# Side-chain substitutions in a nanobody against a GIY-YIG domain

An exposed phenylalanine on a β-strand marked the middle of the site on the target, a GIY-YIG domain-containing protein from the Bacteroidota/Chlorobiota group. The binder was a 124-residue nanobody. All structures and effects on binding were computed, not measured.

Target sequence: MHFVYILFSEKYNRHYTGLTSNLDQRLHEHNSGQNKSTKPYKPWKIIHFESFTTRLEARQKEIYFKSGIGREKIKEFHNIKLKDY

Starting nanobody: QVQLVETGGGLVQPGGSLRLSCTASGFTYDRPTDNWVRQAPGKGLEWLSGILVDLNLISYADSVKGRFTISRDNAKNTLYLQMNSLQPDDTAVYFCARVDFYREGGGRKPKEYWGQGTQVTVSS

Folding the sequences together gives this model.
């Protein structure tokens, strides 16, 4: 399984889109400052994920979420996740 | 021994509903990612929905959003998929899949588990 995931930094109002086969470890790495791009905006939480059986499909979805249309889609996940807290 | 077992498949008319169940047994870890995936005849695997159990975070594929509802009974370690407004193109084998983590060596390693699948057929 390959995971495409979307992180949100509530403190800095920022999103990050990533791809991993080990979602638990990758979230830990982001929040422990092991990723240069996400370190300045800790802490992070996952607000959306999708699972894929092939890396190719996962990569295509990652590219989508990084596009203009994908960034608009991400706003939908924000509303759902914020209400659950 | 670790096992996932799907039940609840069958034949249903277009517009109908089914509820699938997936019961997990033999797992010792408490941070699974639970998923529903389907394979239509002659097609690849399509992810439908998943839960990050520790975070109570639910996600859906666009193809089923609004028609399918994933849920989980943590006490029974059972994953559900409520499928409404079924159409012929929802015909597929439906699988539950779990990604769980175990400690081996210096870190936590993912392990992927699959059920045997349950057939859903939507036909007049």
């Amino acid at each position: 399984m390959h995971f495409v995931y979307i992180l949100f930094s509530e403190k800095y109002n920022r999103h990050y889109t990533g791809l991993t086969s080990n979602l638990d470890q990758r979230l830990h790495e982001h929040n422990s400052g092991q990723n240069k791009s996400t370190k300045p905006y800790k802490p992070w939480k996952i607000i959306h994920f999708e699972s894929f059986t092939t890396r190719l499909e996962a990569r295509q979805k990652e590219i989508y979420f990084k596009s203009g249309i994908g960034r608009e889609k991400i706003k939908e996940f924000h509303n759902i996740k914020l209400k659950d807290y | 021994q670790v096992q996932l077992v799907e039940t609840g498949g069958g034949l249903v008319q277009p517009g109908g509903s089914l509820r699938l169940s997936c019961t997990a047994s033999g797992f010792t870890y408490d941070r699974p990612t639970d998923n529903w995936v389907r394979q239509a005849p002659g097609k690849g695997l399509e992810w439908l929905s998943g839960i990050l159990v520790d975070l109570n975070l639910i996600s859906y594929a666009d193809s089923v959003k609004g028609r399918f509802t994933i849920s989980r009974d943590n006490a029974k370690n059972t994953l559900y998929l409520q499928m409404n407004s079924l159409q012929p193109d929802d015909t597929a084998v439906y699988f539950c899949a779990r990604v769980d983590f175990y400690r081996e060596g210096g870190g936590r390693k993912p392990k992927e588990y699959w059920g045997q699948g349950t057939q859903v057929t939507v036909s007049s």

Residues were numbered sequentially along each chain, not by an antibody scheme. In the starting model, the nanobody's CDR2 loop and framework Trp47 lay along the target strand carrying that phenylalanine, Phe49. CDR3 covered target Met1, Phe3, Asn22 and Asp24, while CDR1 reached both regions. Each step altered the best nanobody so far, called the template.

Step 1. Val99Leu enlarged a CDR3 residue that rested against target Met1 and Phe3. Relative to the template, it was predicted to give a poorer binder. Leu99 kept Phe3 but lost Met1, and the salt bridge from binder Arg31 to target Asp24 was among the other losses. The longer side chain probably fitted badly and displaced its neighbours.

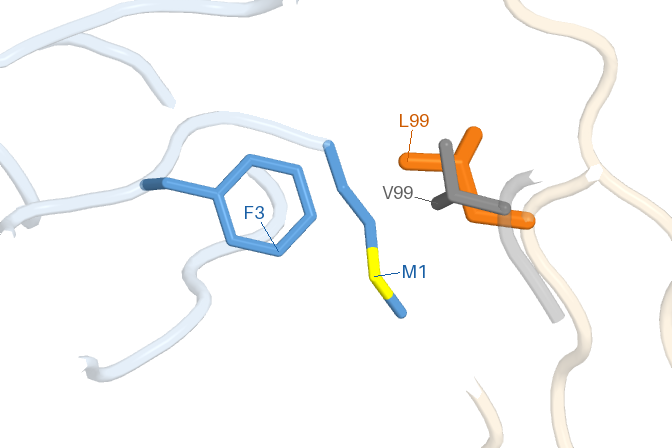
Val99Leu beside target Met1 and Phe3, with the old side chain gray, the new one orange and target residues blue. These views use one predicted model apiece and draw its polar contacts as dashes; the text goes by what most predictions agree on, which may be fewer bonds.

Step 2. Val99Asn put a polar amide in place of the same valine, against target Met1 and Phe3. The prediction classified this mutant as affinity-reducing. Asn99 kept Phe3 and hydrogen-bonded to the backbone of target Ser21, but left Met1, while binder Asp62 lost its salt bridge to target Lys73. Together with step 1, this suggested that compact, nonpolar valine was better shaped to meet both Met1 and Phe3.

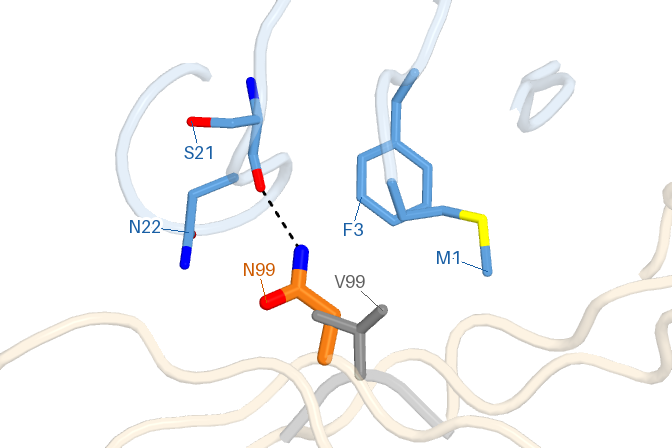
Val99Asn with target Met1, Phe3, Ser21 and Asn22.

Step 3. Glu112Arg reversed the charge of a CDR3 residue that lay against target Met1 and hydrogen-bonded to its backbone. The computed annotation was strongly affinity-reducing. The variant could not be placed reliably on the target, so its contacts were unknown. A carboxylate plausibly suited the target's amino terminus, whose positive charge would repel arginine.

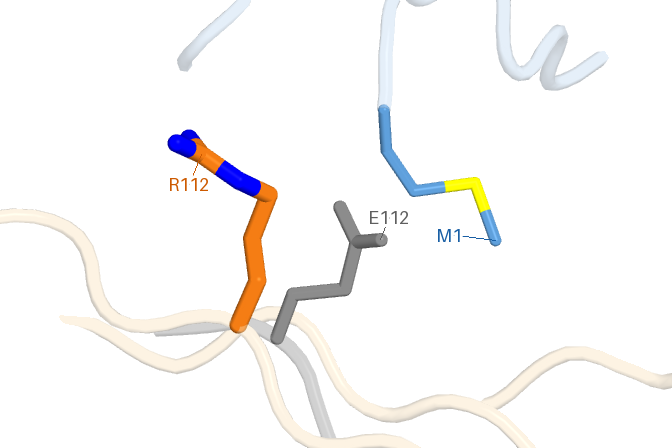
Glu112Arg with target Met1.

Step 4. Arg108Tyr replaced a CDR3 residue that formed a salt bridge with target Asp24 and, through its own backbone, a hydrogen bond to target Asn22. Predicted binding was about unchanged, and the template was kept. The salt bridge disappeared, the backbone bond survived, and binder Phe101 gained contact with target Phe3. The ion pair apparently added little, or the new packing offset its loss.

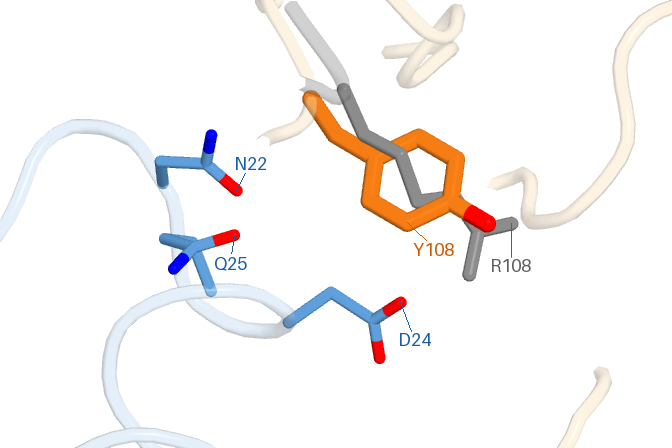
Arg108Tyr with target Asn22, Asp24 and Gln25.

Step 5. Ser59Asn lengthened a CDR2 residue that touched target Phe49 and hydrogen-bonded both to its backbone and to target His48. This mutant was classified as sharply reducing predicted affinity. No dependable model of the complex emerged. Serine's short hydroxyl probably met a hydrogen-bonding geometry on the strand that the longer amide could not fully reproduce.

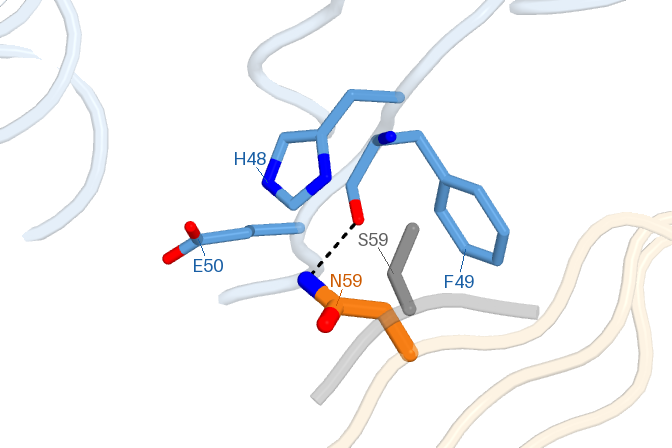
Ser59Asn with target His48, Phe49 and Glu50.

Step 6. Asp54Tyr changed a CDR2 residue that had no persistent contact with the target. Its computed annotation was affinity-enhancing, and the variant became the template. Tyr54 formed a hydrogen bond to Asp24 on the target helix. The gain likely came from tyrosine's reach and its hydroxyl donor, perhaps helped by removing a negative charge near that acidic residue.

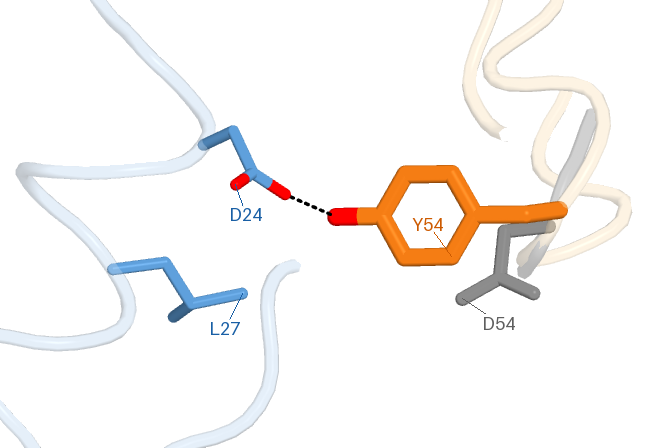
Asp54Tyr with target Asp24 and Leu27.

Step 7. Gly50Thr + Ser59Asn + Lys109Asp altered CDR2 and CDR3. Gly50 had grazed target Phe49, Ser59 had bonded to target His48 and Phe49, and Lys109 had brushed target Asn22. The set was predicted to leave a poorer binder than the template. The nanobody shifted, with Thr50 meeting Phe49 and hydrogen-bonding to target Ser51, while Asn59 held Phe49 but lost His48 and Asp109 found no steady partner. Binder Thr33 and Trp47 left Phe49, and binder Asn35 lost its bond to Ser51. Added bulk may have reseated the nanobody on the strand, although no single substitution could be blamed.

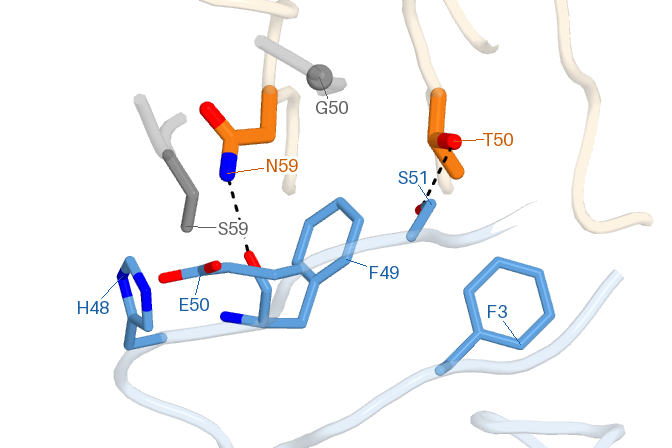
Ser59Asn and Gly50Thr with target Phe3, His48, Phe49, Glu50 and Ser51.

Step 8. Glu104Gly removed a CDR3 side chain that made no lasting target contact. The prediction classified the mutant as affinity-enhancing, and it was carried forward. Gly104 also had no steady partner, but binder Tyr54 now packed against target Asp24 besides bonding to it. The contacts explained little; greater loop freedom or less negative charge may have helped indirectly.

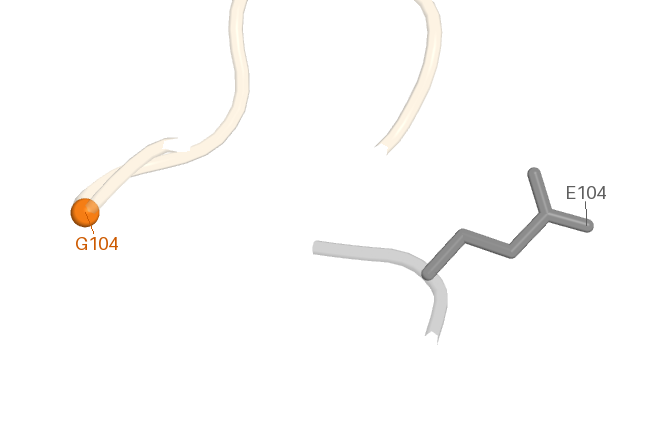
Glu104Gly, with the previous binder laid onto the new pose.

Step 9. Arg31Lys exchanged the basic CDR1 residue that lay against target Asp24 and formed a salt bridge with it. The computed annotation was affinity-neutral, so the template stood. Lys31 preserved both interactions, suggesting that either long, positive side chain could serve.

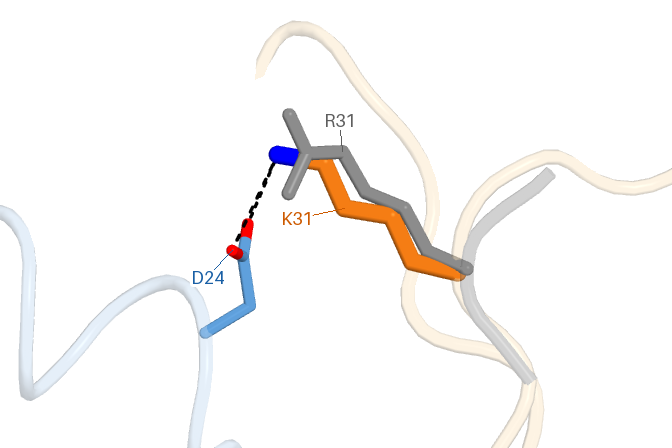
Arg31Lys with target Asp24.

Step 10. Arg31Lys + Pro32Ser + Asn35Leu remodelled CDR1, where Arg31 paired with target Asp24, Pro32 had no stable contact and Asn35 hydrogen-bonded to target Ser51. The combination was predicted to give a better binder and became the template. Lys31 touched Asp24 without a salt bridge, Ser32 stayed unengaged, and Leu35 packed against target Met1 and Ser51. Binder Thr33, Leu55 and Leu57 gained target Phe3, Leu27 and Phe49, respectively, whereas binder Thr33 and Trp47 left Phe49 and binder Leu52 left target Leu23. Since Arg31Lys alone had been neutral, nonpolar packing by Leu35 or a freer backbone at Ser32 were the likelier causes, but they were not separated.

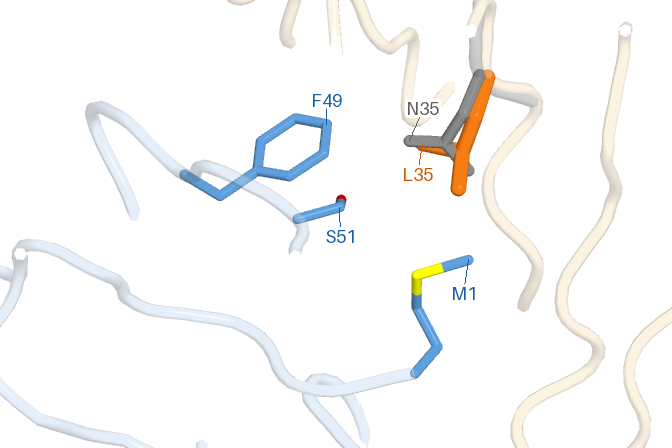
Asn35Leu with target Met1, Phe49 and Ser51.

Step 11. Pro110Tyr replaced a CDR3 proline that rested on target Asn22. The mutant was classified as reducing predicted affinity. Tyr110 reached target Ser21 as well as Asn22, and binder Thr33 and Leu52 regained some packing. However, binder Tyr54 lost its hold on target Asp24, and binder Leu55 left target Leu27. The large ring, or the loss of proline's rigidity, may have tilted CDR2 away from the helix.

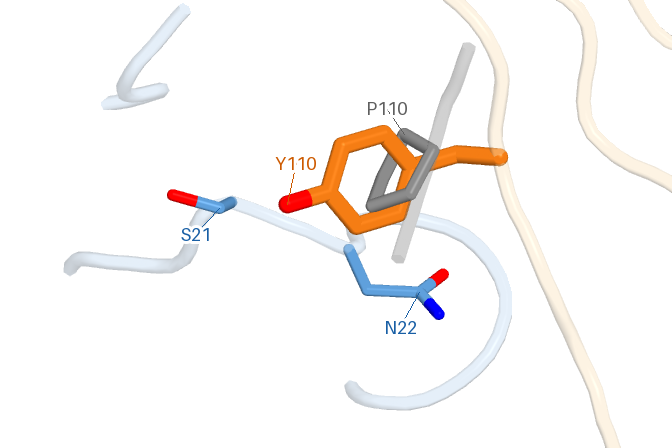
Pro110Tyr with target Ser21 and Asn22.

Step 12. Leu52Gly + Leu57Ile + Arg103Tyr involved both the strand and the helix of the target. In CDR2, Leu52 touched target Phe49, and Leu57 covered target Ile46, Ile47 and Phe49. In CDR3, Arg103 by now formed a salt bridge with target Asp24, lay along target Gln25 and His28, and hydrogen-bonded to the latter. The result was predicted to be a far poorer binder than the template, and it adopted no trustworthy binding mode. Loss of nonpolar cover on the strand or of the charge pair at the helix could each have been responsible.

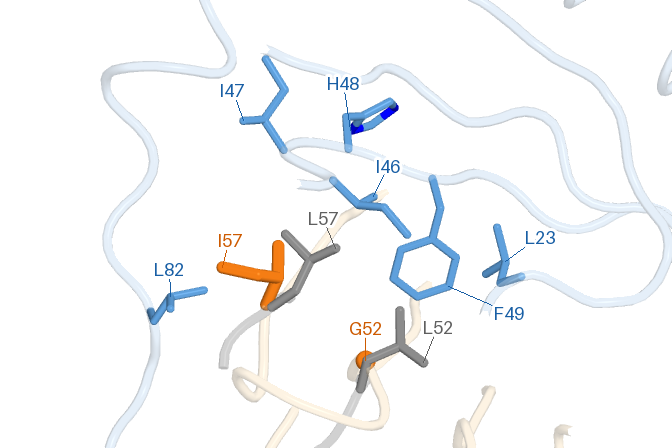
Leu57Ile and Leu52Gly, laid onto the earlier pose, with target Leu23, Ile46, Ile47, His48, Phe49 and Leu82.

Step 13. Tyr102Asp changed a CDR3 residue whose backbone hydrogen-bonded to target Asn22. The prediction classified the mutant as affinity-neutral, and it was not adopted. Asp102 lost that bond and only skimmed target Asn22 and Gln25, so neither the ring nor the bond seemed essential.

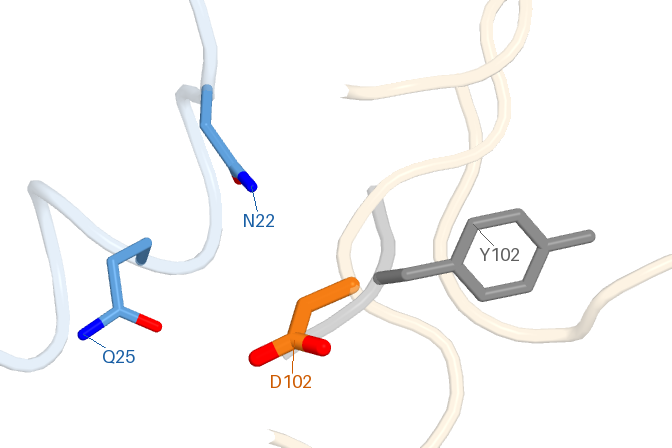
Tyr102Asp with target Asn22 and Gln25.

Step 14. Asp100Val removed a charge from a CDR3 position with no regular target contact. Its computed annotation was affinity-neutral, and the template was retained. Val100 likewise stayed clear, while binder Leu52 gained target Leu23 and binder Leu55 lost target Leu27. Removing negative charge from CDR3 was evidently not a general route to improvement.

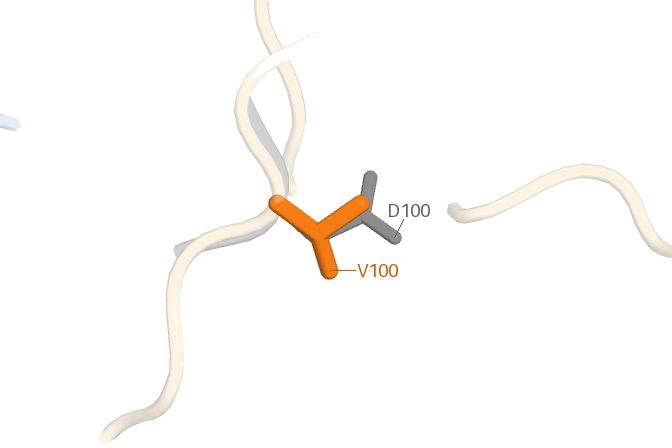
Asp100Val, with no target residue near enough to be drawn.

Step 15. Ser59Trp + Phe101Ile + Glu112Phe altered CDR2 and CDR3. Ser59 had bonded to target His48 and Phe49, Phe101 had sat among target Phe3, Asn22, Leu23 and Asp24, and Glu112 had held target Met1. Predicted binding fell far below that of the template, and no reliable complex was obtained. The effects could not be separated, although steps 3 and 5 suggested that losing either Glu112 or Ser59 might have sufficed.

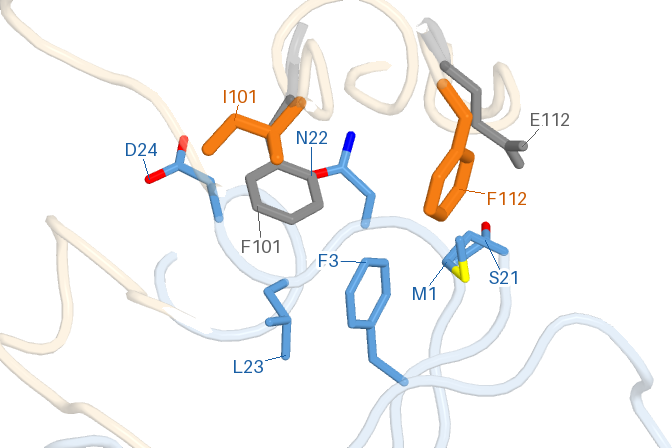
Phe101Ile and Glu112Phe, laid onto the earlier pose, with target Met1, Phe3 and Ser21 to Asp24.

Step 16. Leu52Gln + Asn56Phe + Phe101Leu replaced the CDR2 residues touching target Phe49 and Leu82, respectively, and the CDR3 ring lying between target Phe3 and the start of the helix. The mutant was classified as greatly reducing predicted affinity, and its position on the target was unresolved. A polar glutamine against Phe49, crowding near Leu82 and a poorly filled space beside Phe3 were all plausible causes, none tested alone.

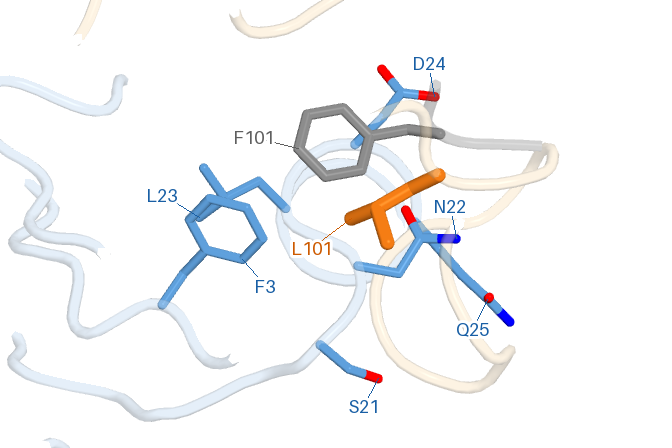
Phe101Leu, laid onto the earlier pose, with target Phe3 and Ser21 to Gln25.

Step 17. Arg108Leu replaced a CDR3 arginine that, in this template, only grazed target Asn22 and Gln25. The computed annotation was affinity-neutral, and arginine was kept. Leu108 made marginal contact with Asn22, consistent with step 4 in suggesting that the charge was dispensable.

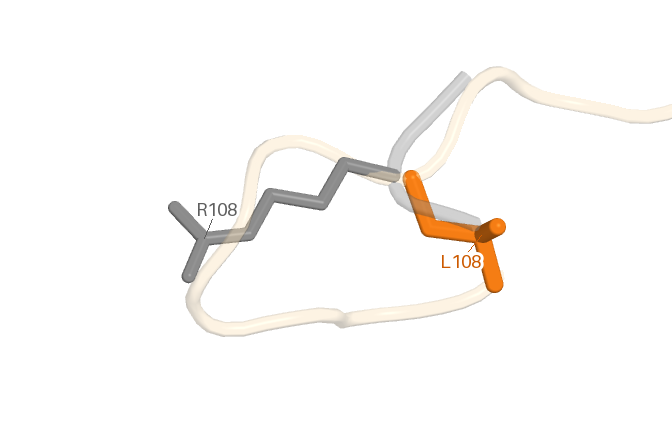
Arg108Leu, with no target residue close enough to be shown.

Step 18. Asn56Asp placed a charge on the CDR2 residue that leaned on target Leu82. Binding was predicted to remain about that of the template, which was kept. Asp56 made no persistent contact, implying that the interaction with Leu82 had contributed little.

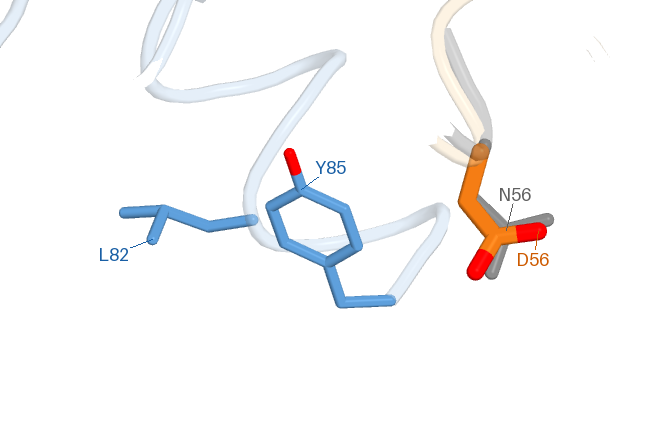
Asn56Asp with target Leu82 and Tyr85.

Step 19. Arg108Lys shortened the basic CDR3 side chain at the edge of target Asn22 and Gln25. The prediction classified the mutant as affinity-neutral, leaving the template in place. Lys108 had no steady partner, although binder Lys65 gained contact with target Ile80. Having accepted aromatic, aliphatic and basic residues, position 108 appeared peripheral.

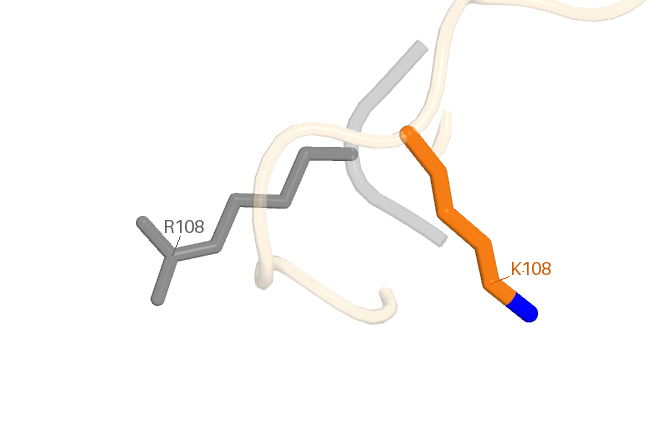
Arg108Lys, with no target residue within drawing range.

The best design was the template from step 10, carrying Arg31Lys + Pro32Ser + Asn35Leu + Asp54Tyr + Glu104Gly. It was predicted to bind far better than the starting nanobody, and its interface was modelled with confidence.

Final nanobody: QVQLVETGGGLVQPGGSLRLSCTASGFTYDKSTDLWVRQAPGKGLEWLSGILVYLNLISYADSVKGRFTISRDNAKNTLYLQMNSLQPDDTAVYFCARVDFYRGGGGRKPKEYWGQGTQVTVSS

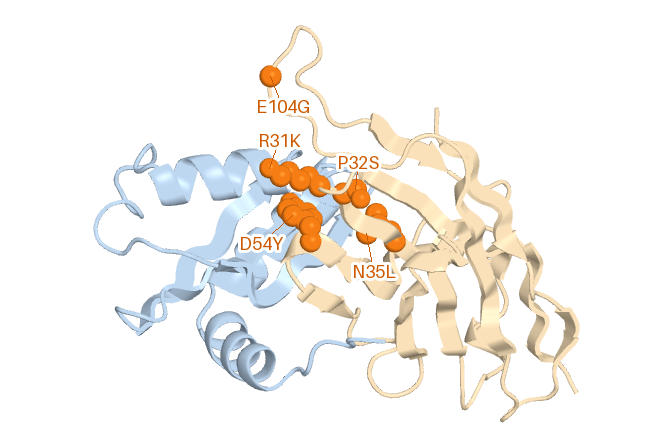
The final complex, with the target pale blue, the binder pale orange and side chains that differ from the start as orange spheres.

The predictions favored a binder that held the target's strand, amino terminus and helix together. On the strand, they preferred a small hydroxyl at binder position 59, bonded to target His48 and the Phe49 backbone. Binder Leu52 and Leu57 supplied nonpolar cover there, though they were changed only in combinations. At the amino terminus, the predictions favored acidic Glu112 against target Met1 and compact Val99 against Met1 and Phe3, with binder Leu35 a possible further asset. At the helix, they favored binder Tyr54 as a hydrogen-bond donor to target Asp24. Aromatic Phe101 and basic Arg103 of the binder also engaged this region, although neither was varied alone, and glycine was preferred to glutamate at position 104.

The predictions argued against enlarging binder Ser59, making position 112 positive, putting a longer or polar residue at 99, or replacing Pro110 with a bulky ring. They also disfavored sets that replaced Leu52 or Phe101 along with other contact residues. The substitutions tried singly at binder positions 31, 56, 100, 102 and 108 made little difference to predicted binding.